Substitutions in a minibinder against a Thiothrix LuxR-family regulator

The target was a two-component transcriptional regulator of the LuxR family from Thiothrix, or possibly one domain of it.

Target sequence: MNILILDDHPLFAEAMRQVLLRLGNHVFVQMADSVGRALAFIDSGKCYDLILLDLKLPGLDGFAFMRVLHERLVTAPLIVVSASEDRAKVQQVMAAGAMGYIPKSSDAKTMLNVIHQVMAGNPCFPATSAEVIHFPARATTAPASVGISHRQFDILQLMEKGLSNKAMADTLDIAESTVKIHVSKLIAALAVHNRLACVMEAQRLGIL

Starting binder sequence: SREEIRRMWLRFLMRRLKLAQIQFRRVRRRARRGPSEEIREKLERIARMIANLRANIRRVRRMLRELAQ

The two are predicted to dock like this:
Amino acid sequence: MNILILDDHPLFAEAMRQVLLRLGNHVFVQMADSVGRALAFIDSGKCYDLILLDLKLPGLDGFAFMRVLHERLVTAPLIVVSASEDRAKVQQVMAAGAMGYIPKSSDAKTMLNVIHQVMAGNPCFPATSAEVIHFPARATTAPASVGISHRQFDILQLMEKGLSNKAMADTLDIAESTVKIHVSKLIAALAVHNRLACVMEAQRLGIL
Amino acid sequence: SREEIRRMWLRFLMRRLKLAQIQFRRVRRRARRGPSEEIREKLERIARMIANLRANIRRVRRMLRELAQ
């Protein structure tokens, strides 16, 4: 697995390299401290499986670099590593074509989780609300492994289809008040704040 | 708007799928010249990425249809 890090902060770039080596035995990390250096590596015909990019670079912003990667049909997924968690910045990065976003304040576990998701083809961005779509891989997690009952899973599937509490109650042949209790328990079991976040978290965990 | 965000995701995922398919073909050509465990693992990883991108595209399309209701 060949990884390119583009960051001009040598201590942070080295710390990232050490975290990335934990992905496996055949992980090779190349570091570039400038856009010119990174382009020289790419233009030399080196193929990367992943690119980590700091937006704050000397001489050229990271968005210009992302446009160049797009124009050159670089196949490696791109993750932006940034000090900012501003929602507008995250949306701008997503629109520019990055598959993930890692705040520089993140611990190694969070960084590795974003990388695993992106390498599996799942976009992974921080969210402060239910507006961000989470993309787990195919469902690989049994509902019971996160404390979700059979009935709660039935409700979760109907919520994903967009049914109201009344429509879910009619479908399951139970009282609407019983549905409300199950929805409340689902929100608590998944440690989220609302119904949309509940569905998104279940998808991220691979239950759906 | 939610519709605007979901359409942006759809365009993004479709572009990523095309790039993953290009990568798969490139690596497959290398496999024909000299197969190795590393190349097989890479093909499997890209194949999994392609499958997941297709699943994600289907999910976003479903979410867009639900907004139209």

All structures and effects on binding are a model's predictions, presumably reasonable, and none was measured.

1. The first round tested F24Y+A55Y+R59E. Binder F24 (helix 1) and A55 (helix 2) had no stable target contact, while R59 hydrogen-bonded to the backbone of target H134. For predicted binding, the combination was beneficial, and it was carried forward. Y24 hydrogen-bonded to target H150 and lay against H150 and F153, Y55 met target R138, and E59 had no steady partner. Binder Q21 and R28 also gained polar contacts with target Q157 and D154, respectively. The tyrosines plausibly extended the interface, although no substitution was tested alone.

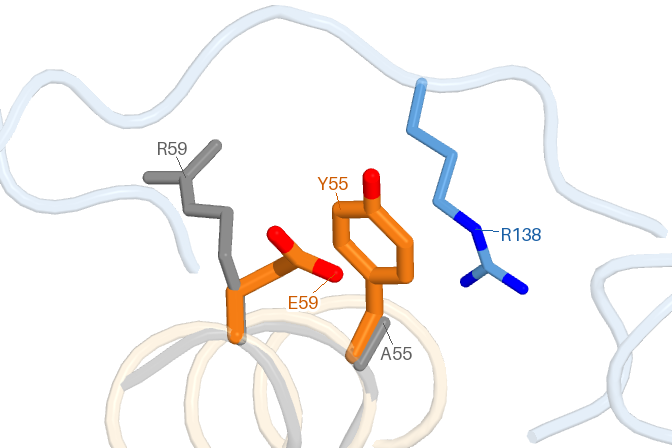
R59E and A55Y with target R138, the old binder laid onto the new pose, showing old side chains in gray, new ones in orange and the target in blue. Throughout, dashed lines are the polar contacts of just the one model drawn; the discussion ignores those that don't recur across predictions.

2. I5E+R28Q+R48E changed binder I5, which touched target E131; R28, which engaged target H150 and D154 near the like-charged R151; and R48, which hydrogen-bonded to target T140. In the modelled complex, this was an affinity-reducing change relative to the best design so far. The pose shifted, E5 only grazed the target, Q28 disengaged, and E48 bonded to target H150 instead. Losing the D154 salt bridge and the T140 bonds may both have mattered.

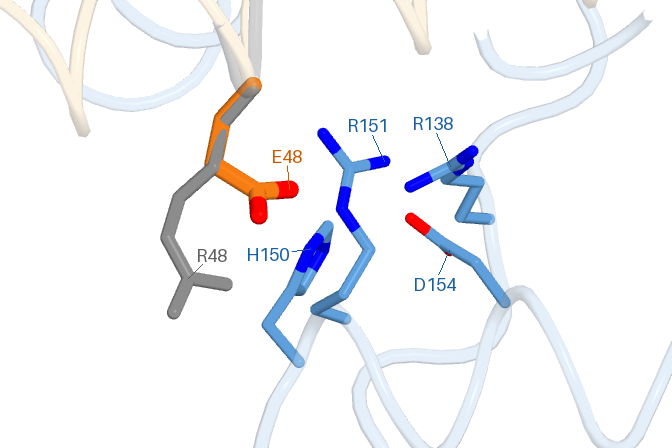
R48E with target R138, H150, R151 and D154, the old binder laid onto the new pose.

3. E44L+R48E altered helix 2, where binder E44 rested on target A142 and R48 held the target's T140–T141 loop. Under this variant, interaction was predicted to be strongly disfavoured. No reliable pose emerged, so new contacts could not be assigned. Charge reversal at binder position 48, shared with round 2, was a reasonable but unproven suspect.

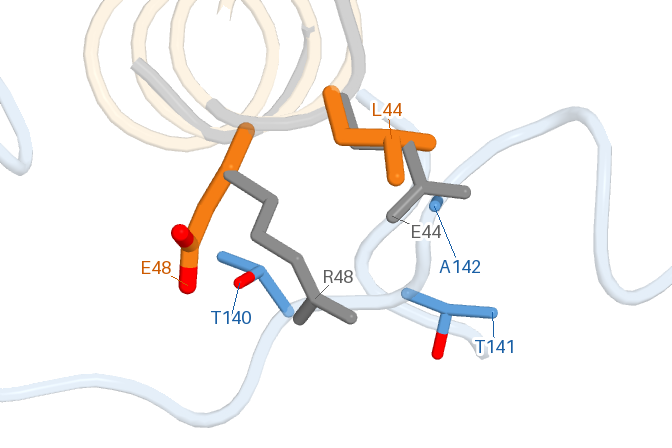
R48E and E44L with target T140, T141 and A142, the variant laid onto the earlier pose.

4. L43K replaced a helix 2 leucine that lay against target H150. The computed binding verdict was strongly unfavourable. The lysine found no lasting partner, binder Y24 lost target H150, and binder Q21 lost its bond to target Q157. A nonpolar side chain here probably helped seat the binder against that target helix in a way that a charged one could not.

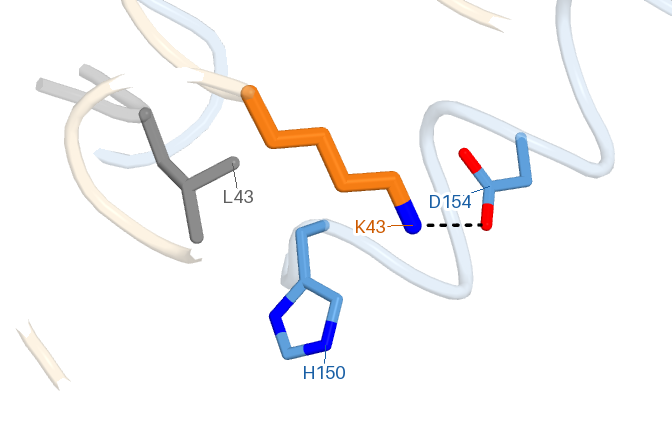
L43K with target H150 and D154.

5. R28Y+I50N replaced binder R28, which contacted target H150 and paired with D154, and binder I50, which touched target F153. With both in the sequence, expected affinity was essentially unchanged, and neither was kept. Y28 retained a bond to the target H150 backbone and reached F153, while N50 bonded to the backbone of target G206. These contacts may have offset the lost salt bridge and packing.

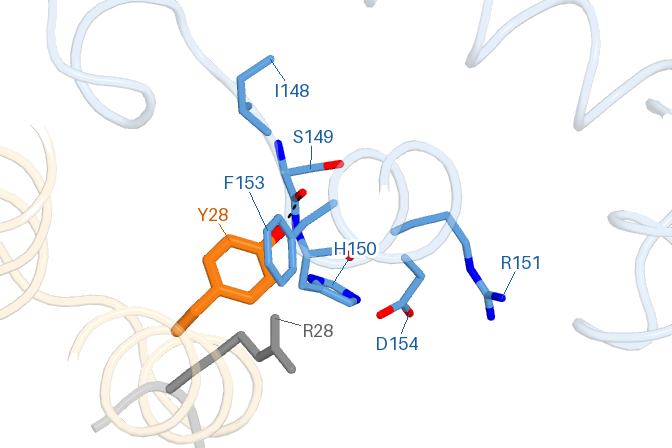
R28Y with target residues including H150, F153 and D154.

6. R58E reversed a helix 2 charge that paired with target E160 but sat near target R138; the arginine also contacted target Q203 and L208. For predicted binding, the substitution was inconsequential and was not retained. E58 made no stable contact, suggesting that the arginine's attractions and repulsion roughly cancelled. Binder Q21 and Y24 lost the same contacts as in round 4, so those losses alone could not explain that earlier result.

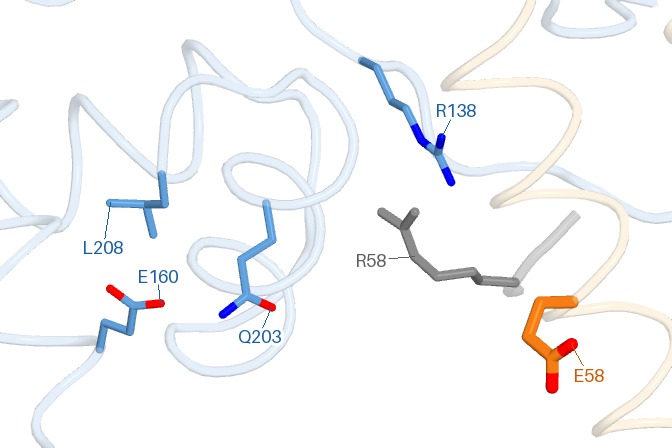
R58E with target R138, E160, Q203 and L208.

7. R54M replaced a helix 2 arginine that formed a salt bridge with target E160, bonded to the Q157 backbone and touched L208. In the modelled complex, this was an affinity-enhancing change, and it joined the best design so far. M54 packed against the same target residues without the polar bonds. Methionine costs less to remove from water, which may have helped, but the contacts alone did not explain the gain.

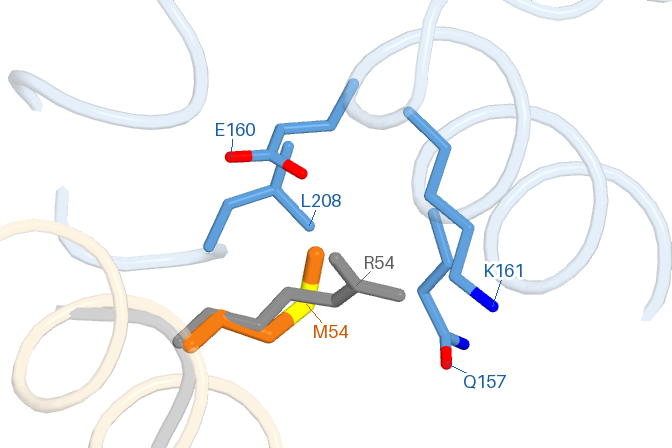
R54M with target Q157, E160, K161 and L208.

8. Y24F+N52V+Y55W changed binder Y24, which contacted target H150 and F153; N52, which bonded to the backbone of target A120; and Y55, which leaned on target R138. Under this variant, interaction was expected to be heavily disfavoured. The binder could not be placed with confidence. Removing the hydrogen-bonding groups at positions 24 and 52, or enlarging the ring at 55, could each have contributed.

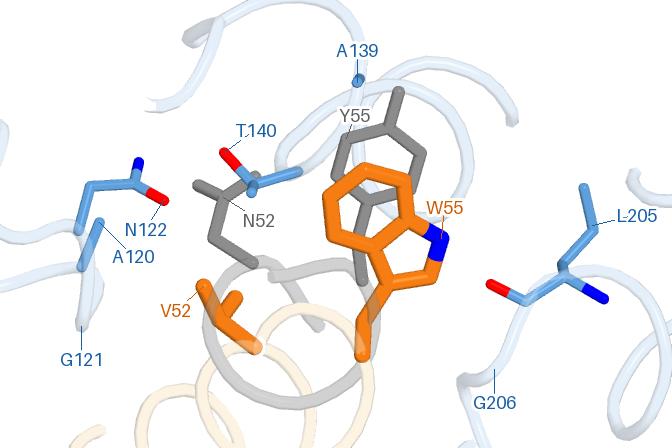
N52V and Y55W with target residues including A120, N122, A139 and G206.

9. R6L+F12M altered helix 1, where binder R6 brushed target I133 and F12 covered target G97, A98, M99 and P123. The predicted binding verdict was unfavourable. L6 settled against I133 and M12 kept all but the A98 contact, yet binder W9, R15 and Q21 lost hydrogen bonds to the target. Small rearrangements along the helix may have outweighed the added packing.

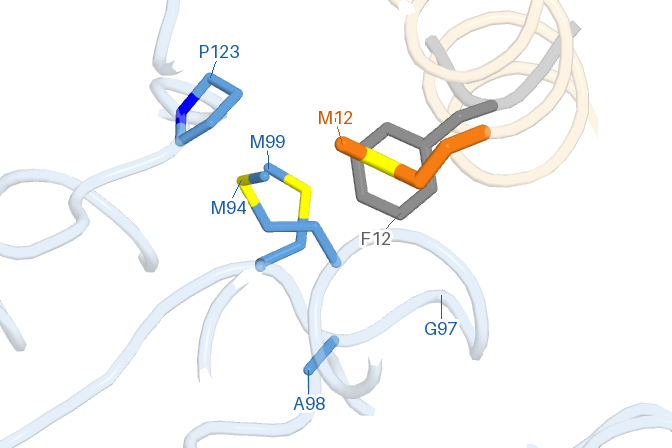
F12M with target M94, G97, A98, M99 and P123.

10. V60L enlarged a helix 2 valine that sat against target F135. Once it was in the sequence, computed affinity was lower. L60 only skimmed target I133 and F135, while binder W9 lost target F135 and binder F12 lost target P123. The longer side chain apparently fitted less well and disturbed nearby packing, despite being similarly nonpolar.

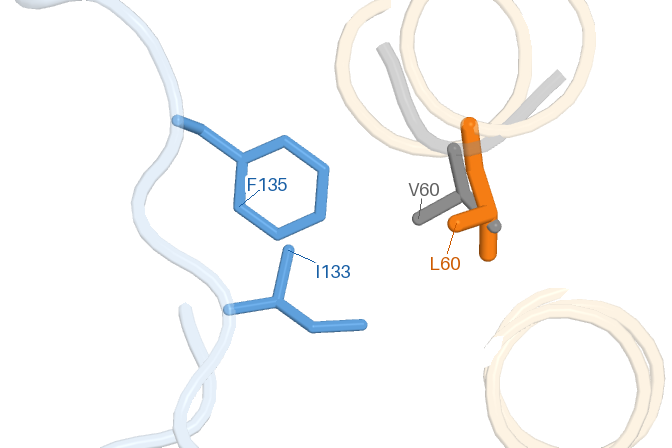
V60L with target I133 and F135.

11. Q23N+R58Q shortened binder Q23, which touched target T75, and neutralised binder R58, the partner of target E160. For predicted binding, the pair was harmful. N23 still reached T75, but Q58 had no stable contact, the pose moved, and binder Y24 lost its bond to target H150 and its packing with F153. Since R58E had been tolerated, the shorter residue at 23 was the likelier cause, though it was not isolated.

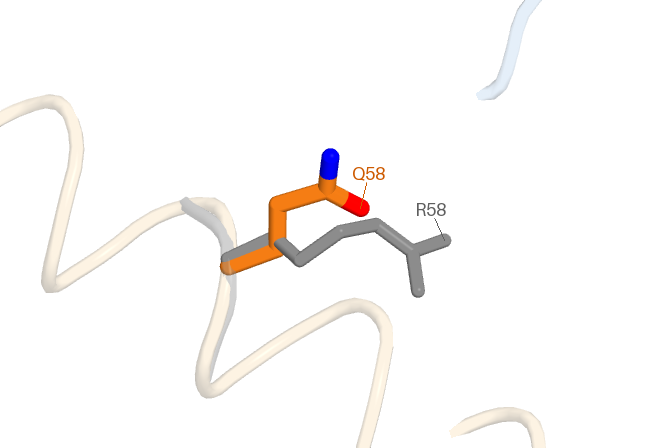
R58Q, the old binder laid onto the new pose, with no target residue near enough to draw.

12. F12N+M54R removed the binder ring lying over target G97–M99 and P123, and reverted the methionine touching target Q157, E160 and L208. In the modelled complex, the variant was affinity-enhancing, and it became the best design so far. N12 hydrogen-bonded to the backbone of target M94, R54 regained its E160 salt bridge, and binder R2 and R6 paired with target E131. As methionine had outperformed arginine in round 7, N12 was the more plausible source of the gain, although the substitutions may have depended on each other.

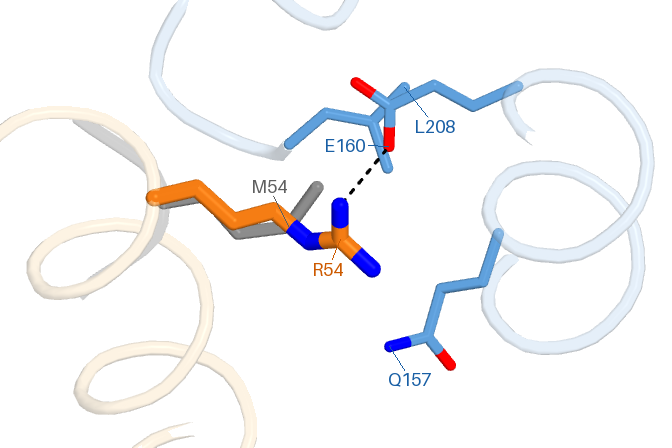
M54R with target Q157, E160 and L208.

13. W9K replaced the helix 1 tryptophan nestled among target M94, P123, F125, I133 and F135. Under this variant, interaction was predicted to be sharply disfavoured. K9 kept only M94 of that group and bonded to the target E131 backbone; the pose shifted, and binder L13, L19 and Q23 lost contacts. A slender, charged side chain presumably could not fill this hydrophobic patch as the broad indole ring had.

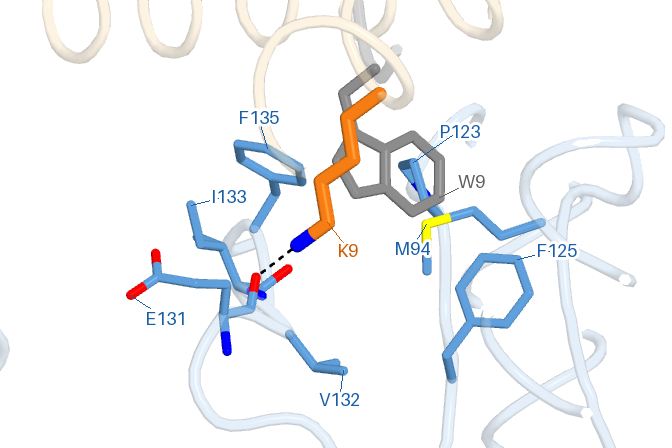
W9K with target residues including M94, P123, F125, I133 and F135.

14. E41D shortened a helix 2 glutamate in marginal contact with target H26. The computed binding verdict was neutral, and E41 was kept. D41 had no persistent partner, consistent with a peripheral position where the length of the acid mattered little.

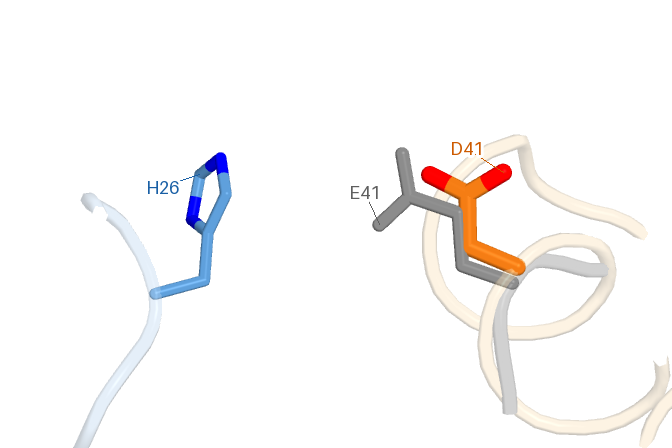
E41D with target H26.

15. L13I+I50V changed binder L13, which lay on target P123 and F135, and binder I50, which lay on target F153. With both in place, predicted affinity was about the same, and the pair was not adopted. Each new residue kept its predecessor's partners, suggesting that these sites accepted modest changes in aliphatic shape.

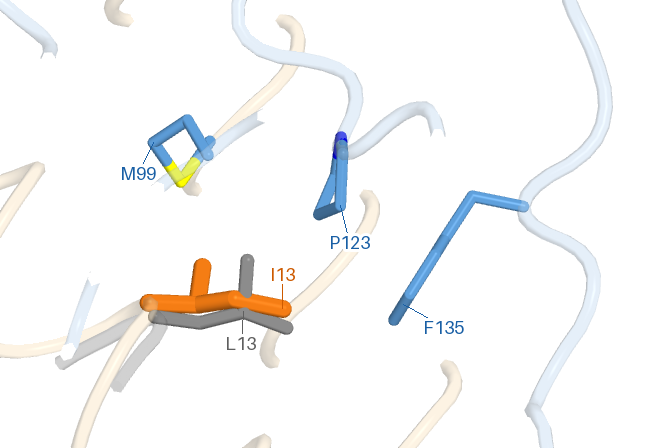
L13I with target M99, P123 and F135.

16. R16S+M49W replaced binder R16, which bonded to the target T75 backbone and stretched over P77 and M99, and binder M49, which touched target M119 and A120. For predicted binding, the pair was very harmful. S16 scarcely reached M99, W49 lay against target P77 and G121 instead, and binder R2, Q23 and R45 lost contacts. Serine was probably too short, tryptophan too bulky, or both.

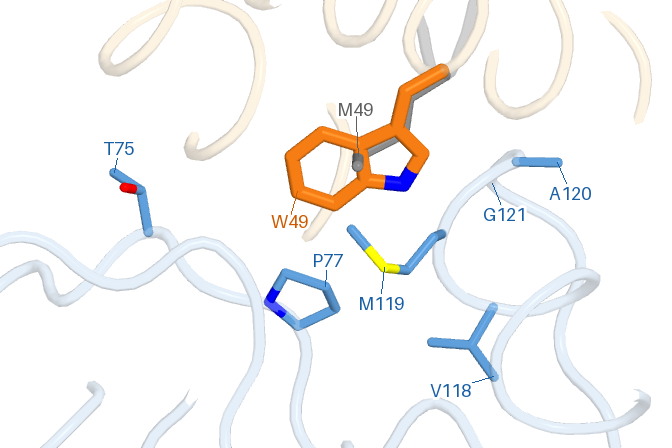
M49W with target residues including P77, M119, A120 and G121.

The best design overall came from round 12. It carried F12N+F24Y+A55Y+R59E and was predicted to bind far better than the starting design.

Final binder sequence: SREEIRRMWLRNLMRRLKLAQIQYRRVRRRARRGPSEEIREKLERIARMIANLRYNIREVRRMLRELAQ

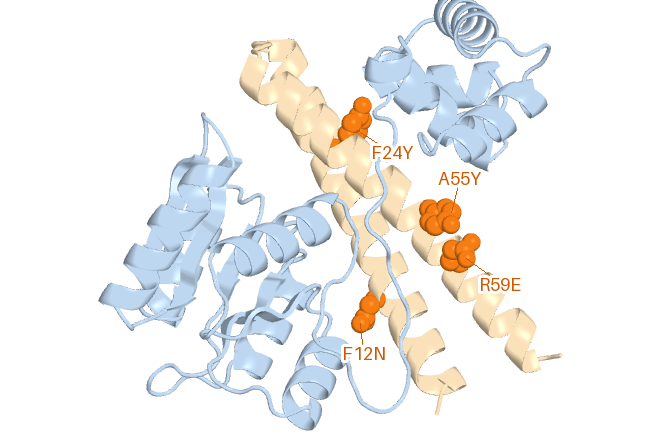
The whole final complex, with the target pale blue, the binder pale orange and side chains that differ from the start as orange spheres.

The predictions favoured a binder that covered the target's hydrophobic patch around P123 and F135 with a large aromatic residue at position 9, an aliphatic one at 13 and a compact valine at 60. Against target H150 and F153, they favoured a nonpolar L43, accompanied by Y24. Evidence from combined substitutions, which was less direct, supported polar binder residues able to reach the target backbone (N12 to M94, R16 to T75 and N52 to A120), along with keeping binder Q23, R48, M49 and Y55. Binder positions 41, 50 and 58 tolerated some change, and both methionine and arginine appeared at 54 in improved designs. The predictions argued against lysine at 9 or 43 and leucine at 60 and, less certainly, against an acid at 48, shorter residues at 16 or 23, and added bulk at 49.